The target is a mitochondrial inner membrane protease subunit from the Sordariomyceta fungi. The site is a surface of beta strands and loops, met by an 83-residue minibinder through its own strands and a helix.

Target sequence: MPLPQFLKHRHASAPLLILSTTLKTFFFTHLFLTHIYTLKATRGPSMLPTLEVFGDSVLISRYFRRGRDVKVGDVVSFDSVVVAGEEVIKRVVGMQGDFVVLQDEAGRGEKMLQVPEGHCWVVGDNLSASRDSRHFGPMPMAVIKGKVVAKVFPWSERRWMADGLRLVETY

Starting binder: MDKVYSLVVPPDENILIAVVKRSDGSDIYVFFDIDLEDLSFELAEVYDAKTGEEIDPDSYSYDFMKDRIKRVLKRVKKLLESQ

In silico complex, binder last:
């Protein structure tokens, strides 16, 4: 059913309403894109070869920022602790309170640490090409910018991250 | 030969997670069910690190890291008892 013509008669105020609605829509779309979800093109070898080194894009949920509701198996985006201004993507393998053991050089012994409160342990999926917690230690959860929830590009390979990751369900 | 990069033991979960590079160049996460009382462990799940898809755990040999896992569990148990 089309709307009654009386509603269409309110055009004297309609320009202001249309402008107000357009500005609200633009403002909330901007807030959504910057505060709720972000689409990010991925580069570099540290998380890939299941994703291309170049040309892939992922959807990041900002709900998980600062480690909110982050669990083992989650893929997170955060500010690099090594290179200022660089945002990197790694997988959470350990949470606060977990014991982490690293094989150190020459097999002399093993280094063991317990992940401090407010920290997590992150590892890139391409272990040999990743600089992660194995090198810089526990990562503060406060630097987490969000959780990668989906791969969007290439379009033929689009998937929700939860579909392929049993780890997410258990932890 | 497969190489272990790290072992993670969440104290309240009765699991051990091994981060492993396989000899074929692929990376995997290997999950063990553990018991800190008798220092026992049993392979539970294996995942491809890049896809998150499960690899048949019956097809994966972890013999090369058995002694290391046992040492780690002993140290974790000792540290937890000192708390």
């Amino acid at each position: 059913m089309p709307l009654p013509q009386f509603l269409k008669h309110r055009h004297a105020s309609a320009p202001l309403l249309i402008l107000s609605t357009t500005l609200k829509t633009f403002f909330f779309t901007h807030l959504f894109l910057t505060h709720i979800y972000t689409l990010k093109a991925t580069r570099g070898p540290s998380m890939l070869p299941t994703l291309e080194v170049f040309g892939d894009s992922v959807l990041i949920s900002r709900y998980f920022r600062r480690g909110r509701d982050v669990k083992v198996g989650d893929v997170v985006s955060f500010d690099s602790v090594v290179v200022a201004g660089e945002e990197v993507i790694k997988r959470v393998v350990g949470m606060q309170g977990d014991f982490v053991v690293l094989q150190d050089e020459a097999g002399r012994g093993e280094k063991m640490l317990q992940v401090p409160e407010g920290h997590c342990w992150v590892v890139g999926d391409n272990l040999s090409a990743s600089r992660d917690s194995r090198h810089f230690g526990p990562m503060p959860m406060a630097v987490i910018k969000g959780k990668v929830v989906a791969k969007v590009f290439p379009w033929s390979e689009r998937r929700w991250m939860a579909d392929g990751l049993r780890l997410v369900e258990t932890y | 030969m497969d190489k272990v990069y790290s072992l993670v033991v969440p104290p309240d979960e009765n699991i051990l997670i091994a981060v492993v590079k396989r000899s074929d160049g692929s990376d995997i996460y290997v999950f063990f069910d553990i018991d800190l009382e008798d220092l026992s462990f049993e392979l539970a799940e294996v995942y491809d690190a890049k896809t998150g898809e499960e690899i048949d755990p019956d097809s994966y040999s972890y013999d090369f890291m058995k002694d290391r896992i046992k040492r780690v569990l002993k140290r974790v148990k000792k540290l937890l008892e000192s708390q």

All structures here are computer models, and all effects on binding are predicted from them, not measured. Each design is built on the baseline, the best sequence so far, and compared with it. Substitutions are always in the binder.

## Design 1

True or false: changing Leu7 to Tyr, Pro10 to Met and Ile15 to Thr weakens predicted binding? False; it improves, and this becomes the baseline. In the first strand, Tyr7 keeps the backbone hydrogen bond to the target's Val101 and adds side-chain contact. The longer Met10 reaches target Val72 as well as Asp98, while Thr15, in the second strand, grazes target Arg166. Broader packing may help, but no single substitution can take the credit.

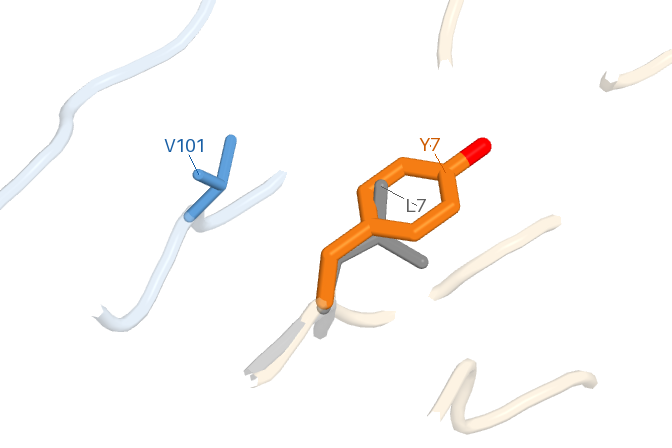
Leu7 to Tyr beside Val101, with the old side chain gray, the new one orange and target residues blue. The close-ups each come from a single predicted structure, whose polar contacts are dashed; some don't hold up in repeat predictions, and the text doesn't count them.

## Design 2

Does Asp27 to Thr compromise predicted binding? No, it is a large improvement, and the baseline takes it on. This third-strand residue still lies against the target's Leu127, but its hydrogen bond moves from that residue's backbone to the backbone of Asp125. Binder Lys21 also gains a hydrogen bond to target Ser128. Threonine probably fits because it can hydrogen bond without placing a negative charge beside a leucine and another aspartate.

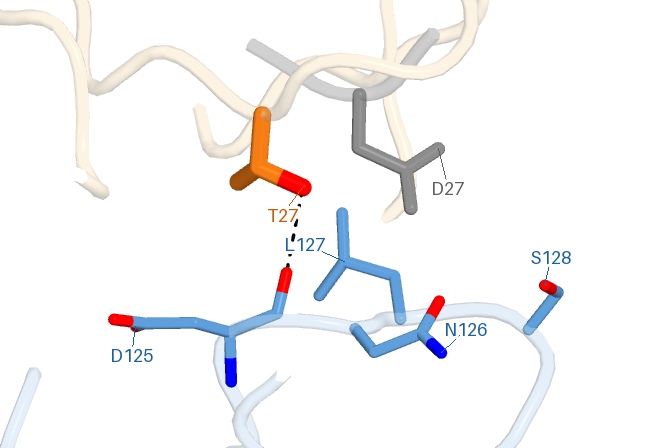
Asp27 to Thr with the target loop from Asp125 to Ser128.

## Design 3

How would you characterise the effect of Lys50 to Ala with Glu54 to Gln? Neutral: predicted binding is about the same, so the baseline stays. In its loop, Ala50 keeps contact with the target's Pro49, loses Thr50 and gains a backbone hydrogen bond to Arg159. Position 54 makes no steady contact either way. The long lysine appears dispensable.

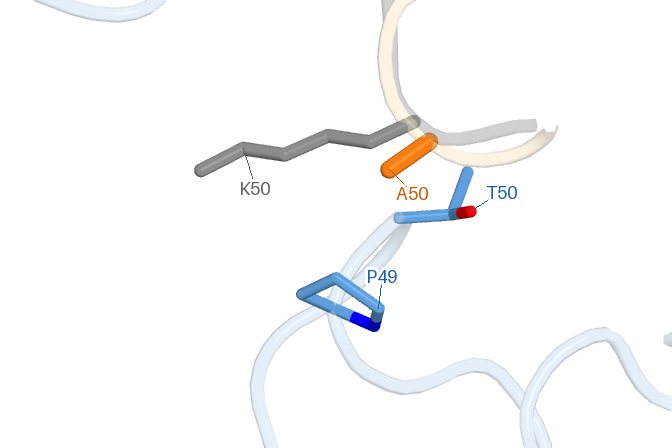
Lys50 to Ala near target Pro49 and Thr50.

## Design 4

True or false: Met1 to Gly makes the binder hold less tightly in the model? False; binding is roughly equal, and Met1 stays. Neither residue at this end of the chain has a lasting contact with the target, so there is little to lose.

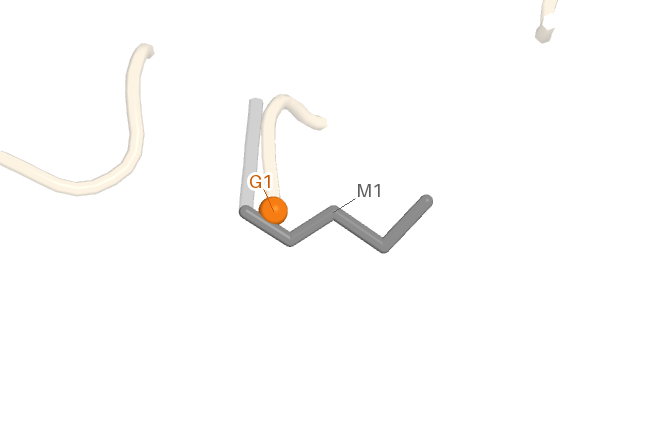
Met1 to Gly, with no target residue near enough to draw.

## Design 5

Does Arg71 to His harm predicted binding? No, it matches the baseline, which is retained. From the helix, the arginine only brushes the target's Glu110, whereas histidine hydrogen bonds to it. An exposed hydrogen bond competes with water, which may be why it adds so little.

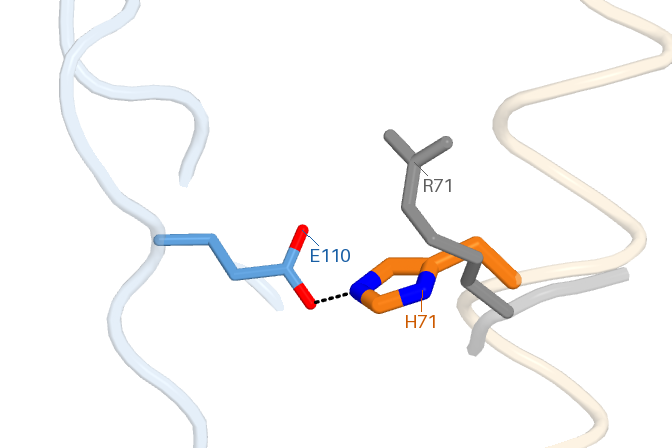
Arg71 to His beside target Glu110.

## Design 6

What does Val72 to Ala do to binding? It is predicted to be neutral, and the valine is kept. The binder's Val72 rests against target Val101, while the smaller alanine only skims Val101 and Met112. This helix contact apparently contributes little.

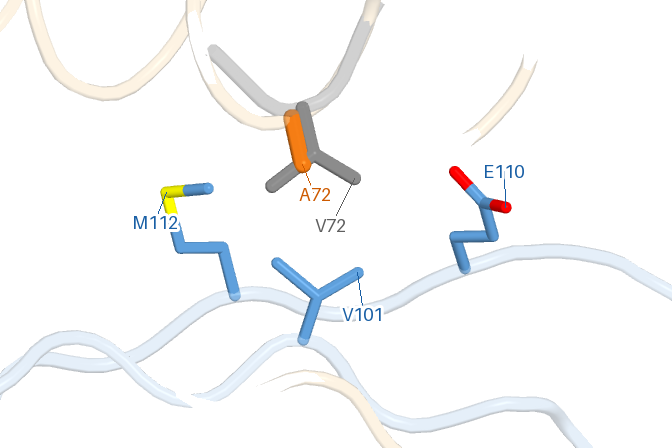
Val72 to Ala facing target Val101, Glu110 and Met112.

## Design 7

True or false: Val19 to Lys with Phe31 to Tyr lowers predicted affinity? True, and the pair is dropped. In the second strand, Val19 sits against the target's Leu127, but lysine hardly meets it or Asp125. In the third, Tyr31 keeps the ring's contacts with target Leu165 and Arg166 and adds hydrogen bonds to their backbone. Yet the binder shifts, losing the hydrogen bonds from its Lys21 and Thr27. A charge at a hydrophobic contact is a plausible cause, though neither change is tested alone.

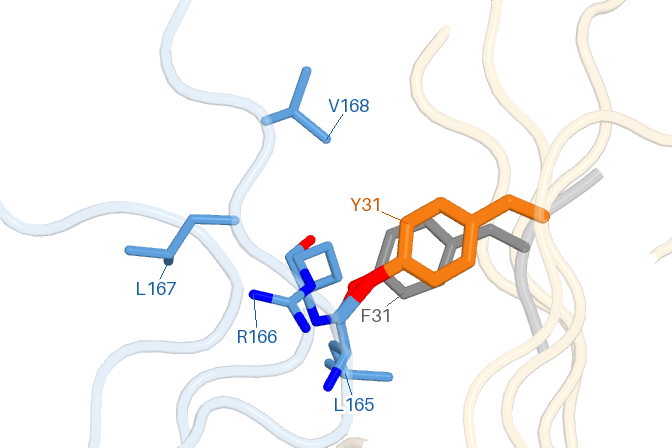
Phe31 to Tyr beside the target stretch from Leu165 to Val168.

## Design 8

Does Glu13 to Asp compromise binding? No, the prediction matches the baseline, so Glu13 remains. This loop glutamate lies near the like charge of the target's Asp98, and the shorter aspartate makes no steady contact. Any repulsion relieved seems too weak to matter.

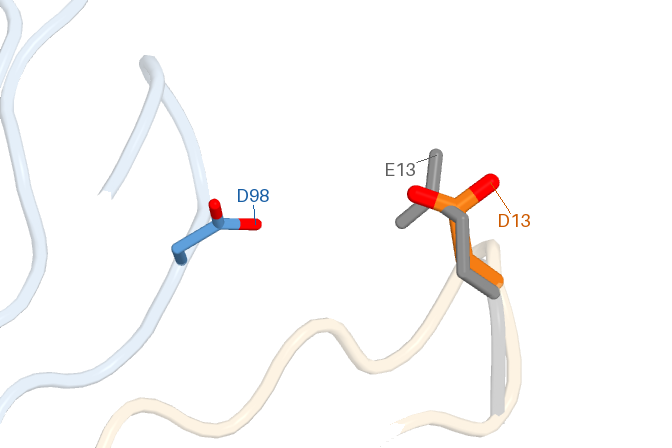
Glu13 to Asp near target Asp98.

## Design 9

How do Ser6 to Ala and Val19 to Leu affect binding? Favourably: predicted binding improves, and both join the baseline. Ser6 only grazes the target's Val101, whereas Ala6 nestles against Leu102. Leu19 keeps valine's contact with target Leu127 and extends to Val93 and Val123. Both put nonpolar atoms against a hydrophobic surface, which probably explains their joint gain.

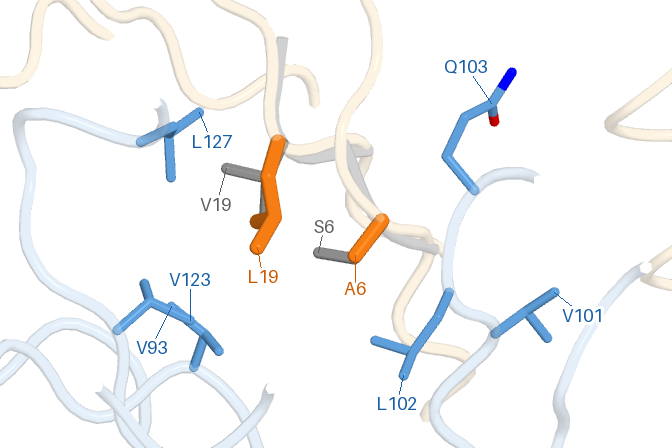
Val19 to Leu and Ser6 to Ala among target Val93, Leu102, Val123 and Leu127.

## Design 10

True or false: Glu13 to Arg, Lys21 to Met and Arg75 to His together loosen predicted binding? False; it is roughly equal, and the baseline stands. Arg13 removes the like-charge pairing with the target's Asp98 but finds no steady partner. In the second strand, Met21 trades hydrogen bonds to target Asn126 and Ser128 for nonpolar contact with them and Leu127, perhaps an even exchange. On the helix, His75 touches target Met112 as arginine does.

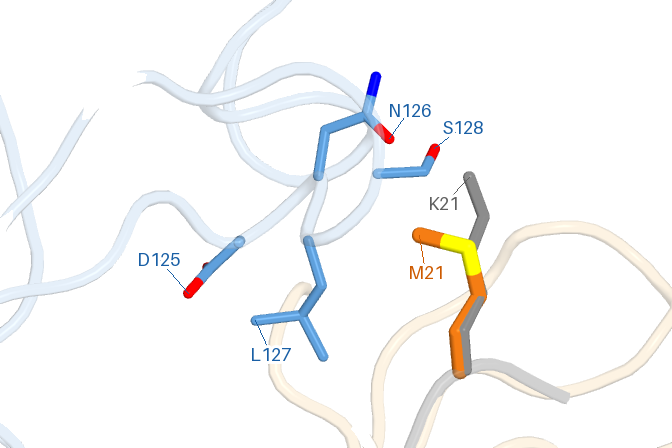
Lys21 to Met along the target loop from Asp125 to Ser128.

## Design 11

Do Tyr29 to Gly, Phe31 to Ala and Leu79 to Gln compromise predicted binding? Yes, severely, and all are discarded. Tyr29 lies against the target's Arg91 and Leu165 and hydrogen bonds to Asp125; glycine keeps only a faint touch on Leu165. Ala31 gives up target Leu165 and Arg166, and the binder shifts. On the helix, Gln79 retains leucine's contacts with target Phe99 and Met112. Stripping two rings from the third strand probably does the damage, and glycine may also destabilise that strand.

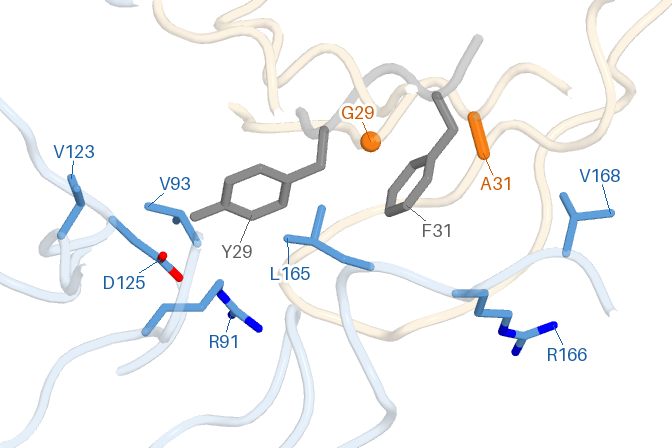
Tyr29 to Gly and Phe31 to Ala opposite target Arg91, Asp125, Leu165 and Arg166.

## Design 12

What is the effect of Asp33 to Tyr with Lys50 to Tyr? Unfavourable: predicted binding suffers, so neither is kept. In the third strand, Tyr33 exchanges a salt bridge with the target's Arg166 for contact with Leu167. Tyr50 preserves lysine's contacts with target Pro49, Thr50 and Arg159. Elsewhere, binder Leu19 loses target Leu127, and binder Thr27 no longer presses against Asp125. The new rings may disturb the wider fit, but the contacts do not single out a cause.

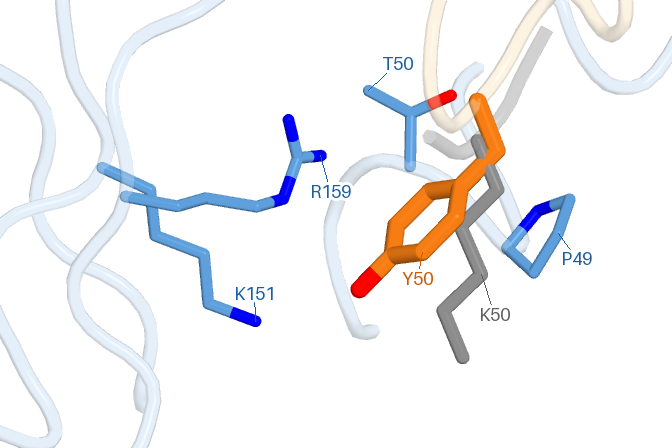
Lys50 to Tyr near target Pro49, Thr50, Lys151 and Arg159.

## Design 13

True or false: Leu80 to Asp weakens binding in the model? False; it is roughly equal, and Leu80 stays. The leucine leans on the target's Phe99, which aspartate scarcely reaches. Near the end of the helix, the charge can probably face water while binder Val76 and Leu79 still cover the ring.

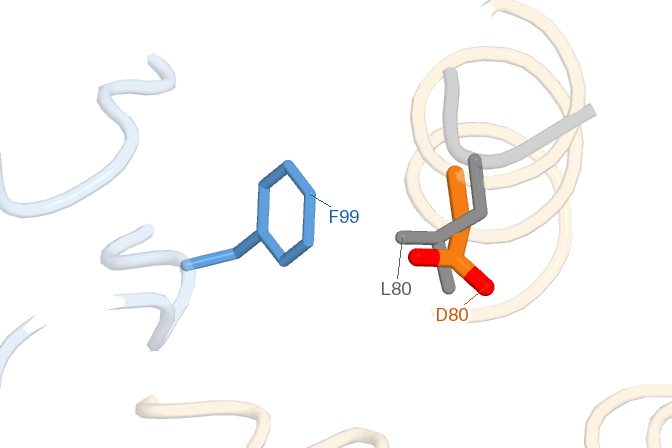
Leu80 to Asp beside target Phe99.

## Design 14

Do Val9 to His, Thr15 to Tyr and Ala44 to Trp impair predicted binding? Yes, and the baseline is unchanged. His9 keeps the backbone hydrogen bond to the target's Phe99 and adds side-chain contact. Tyr15 forfeits threonine's hydrogen bond to target Arg166, and fourth-strand Trp44 meets target Tyr171 where alanine just skims Arg166. Binder Phe31 and Asp33 lose Arg166 too. These bulkier side chains may fit poorly, though their effects cannot be separated.

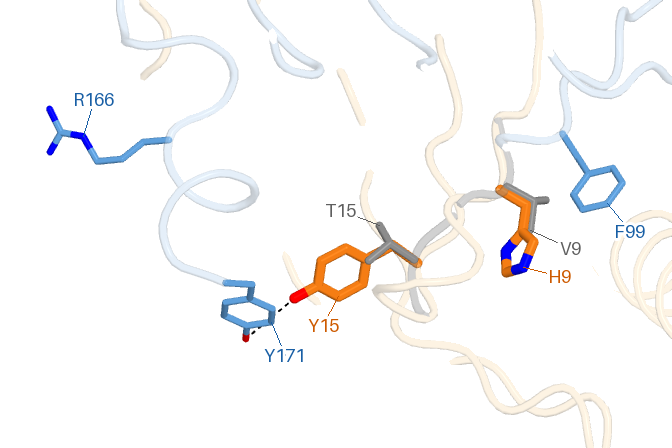
Val9 to His and Thr15 to Tyr with target Phe99, Arg166 and Tyr171.

## Design 15

How would you describe the effect of Val8 to Leu, Pro11 to Leu and Lys21 to Leu? Strongly unfavourable: predicted binding falls sharply, and none is carried forward. Leu8 keeps the target's Val93 and adds Val100, while Leu11 touches target Phe99 as proline does. Leu21 loses the hydrogen bonds to target Asn126 and Ser128 and, unlike methionine, offers nothing in return. That may contribute, as may crowding at position 8 or a looser loop without proline, but the contacts alone hardly explain so large a drop.

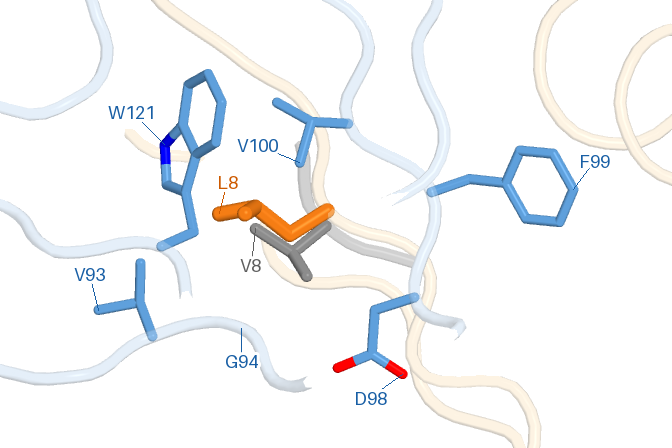
Val8 to Leu among target Val93, Phe99, Val100 and Trp121.

## Design 16

True or false: Phe31 to Arg with Glu45 to Thr reduces predicted affinity? False; it is roughly equal, and the baseline holds. Arg31 leaves the target's Leu165 and Arg166 and only brushes Val168. In the fourth strand, Thr45 gives up glutamate's salt bridge to Arg166, and binder Thr15 and Asp33 lose their bonds to it too. These contacts therefore look dispensable. In hindsight, Tyr29 is a likelier source of the loss in design 11 than Phe31, and the Arg166 contacts alone probably do not explain designs 12 and 14.

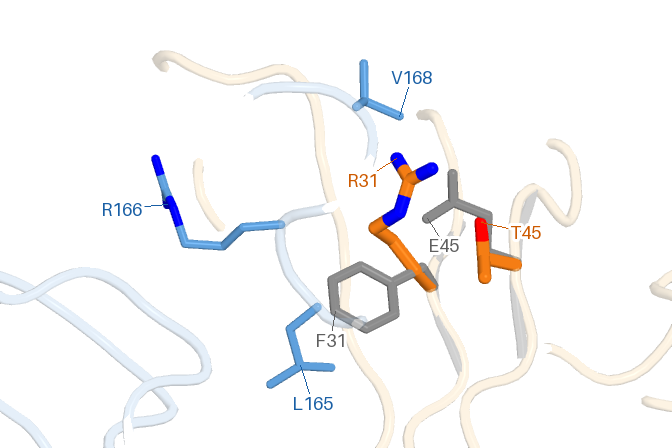
Phe31 to Arg and Glu45 to Thr near target Leu165, Arg166 and Val168.

## What this target wants

The best overall is design 9, predicted to bind far better than the starting binder. It carries Ser6 to Ala, Leu7 to Tyr, Pro10 to Met, Ile15 to Thr, Val19 to Leu and Asp27 to Thr.

Its sequence: MDKVYAYVVMPDENTLIALVKRSDGSTIYVFFDIDLEDLSFELAEVYDAKTGEEIDPDSYSYDFMKDRIKRVLKRVKKLLESQ

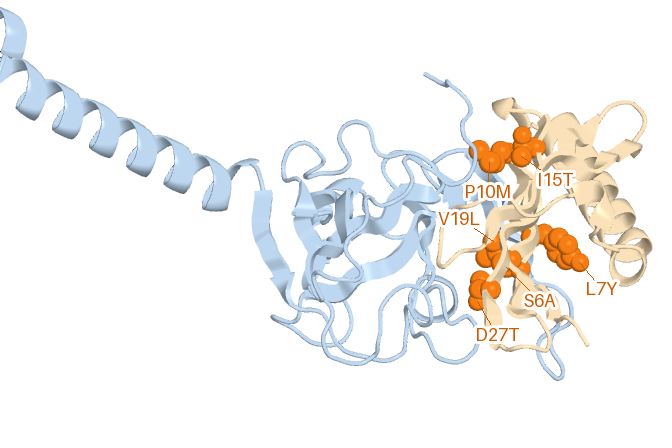
The final complex, with the target pale blue, the binder pale orange and the side chains that differ from the start as orange spheres.

The predictions favour a first strand that pairs through the backbones of binder residues 5, 7 and 9 with the target's Gln103, Val101 and Phe99. Around it they favour nonpolar packing: alanine at 6, methionine at 10 and leucine at 19, the last spanning target Val93, Val123 and Leu127, though each arrives with other substitutions. The clearest single preference is at binder position 27, where small, uncharged threonine suits the target's Asp125 to Ser128 loop far better than aspartate.

The models also favour keeping Tyr29, with its ring and hydroxyl, and a residue at 21 that reaches that same loop, such as lysine or methionine. The helix covers target Phe99 and Met112 but tolerates single changes at 71, 72 and 80, and the salt bridges to target Arg166 appear optional. The changes to avoid, all seen only in combinations, are a charge at binder position 19, stripping the third strand's rings together, leucines at 8, 11 and 21 together, and adding bulky aromatics around the target's Arg166.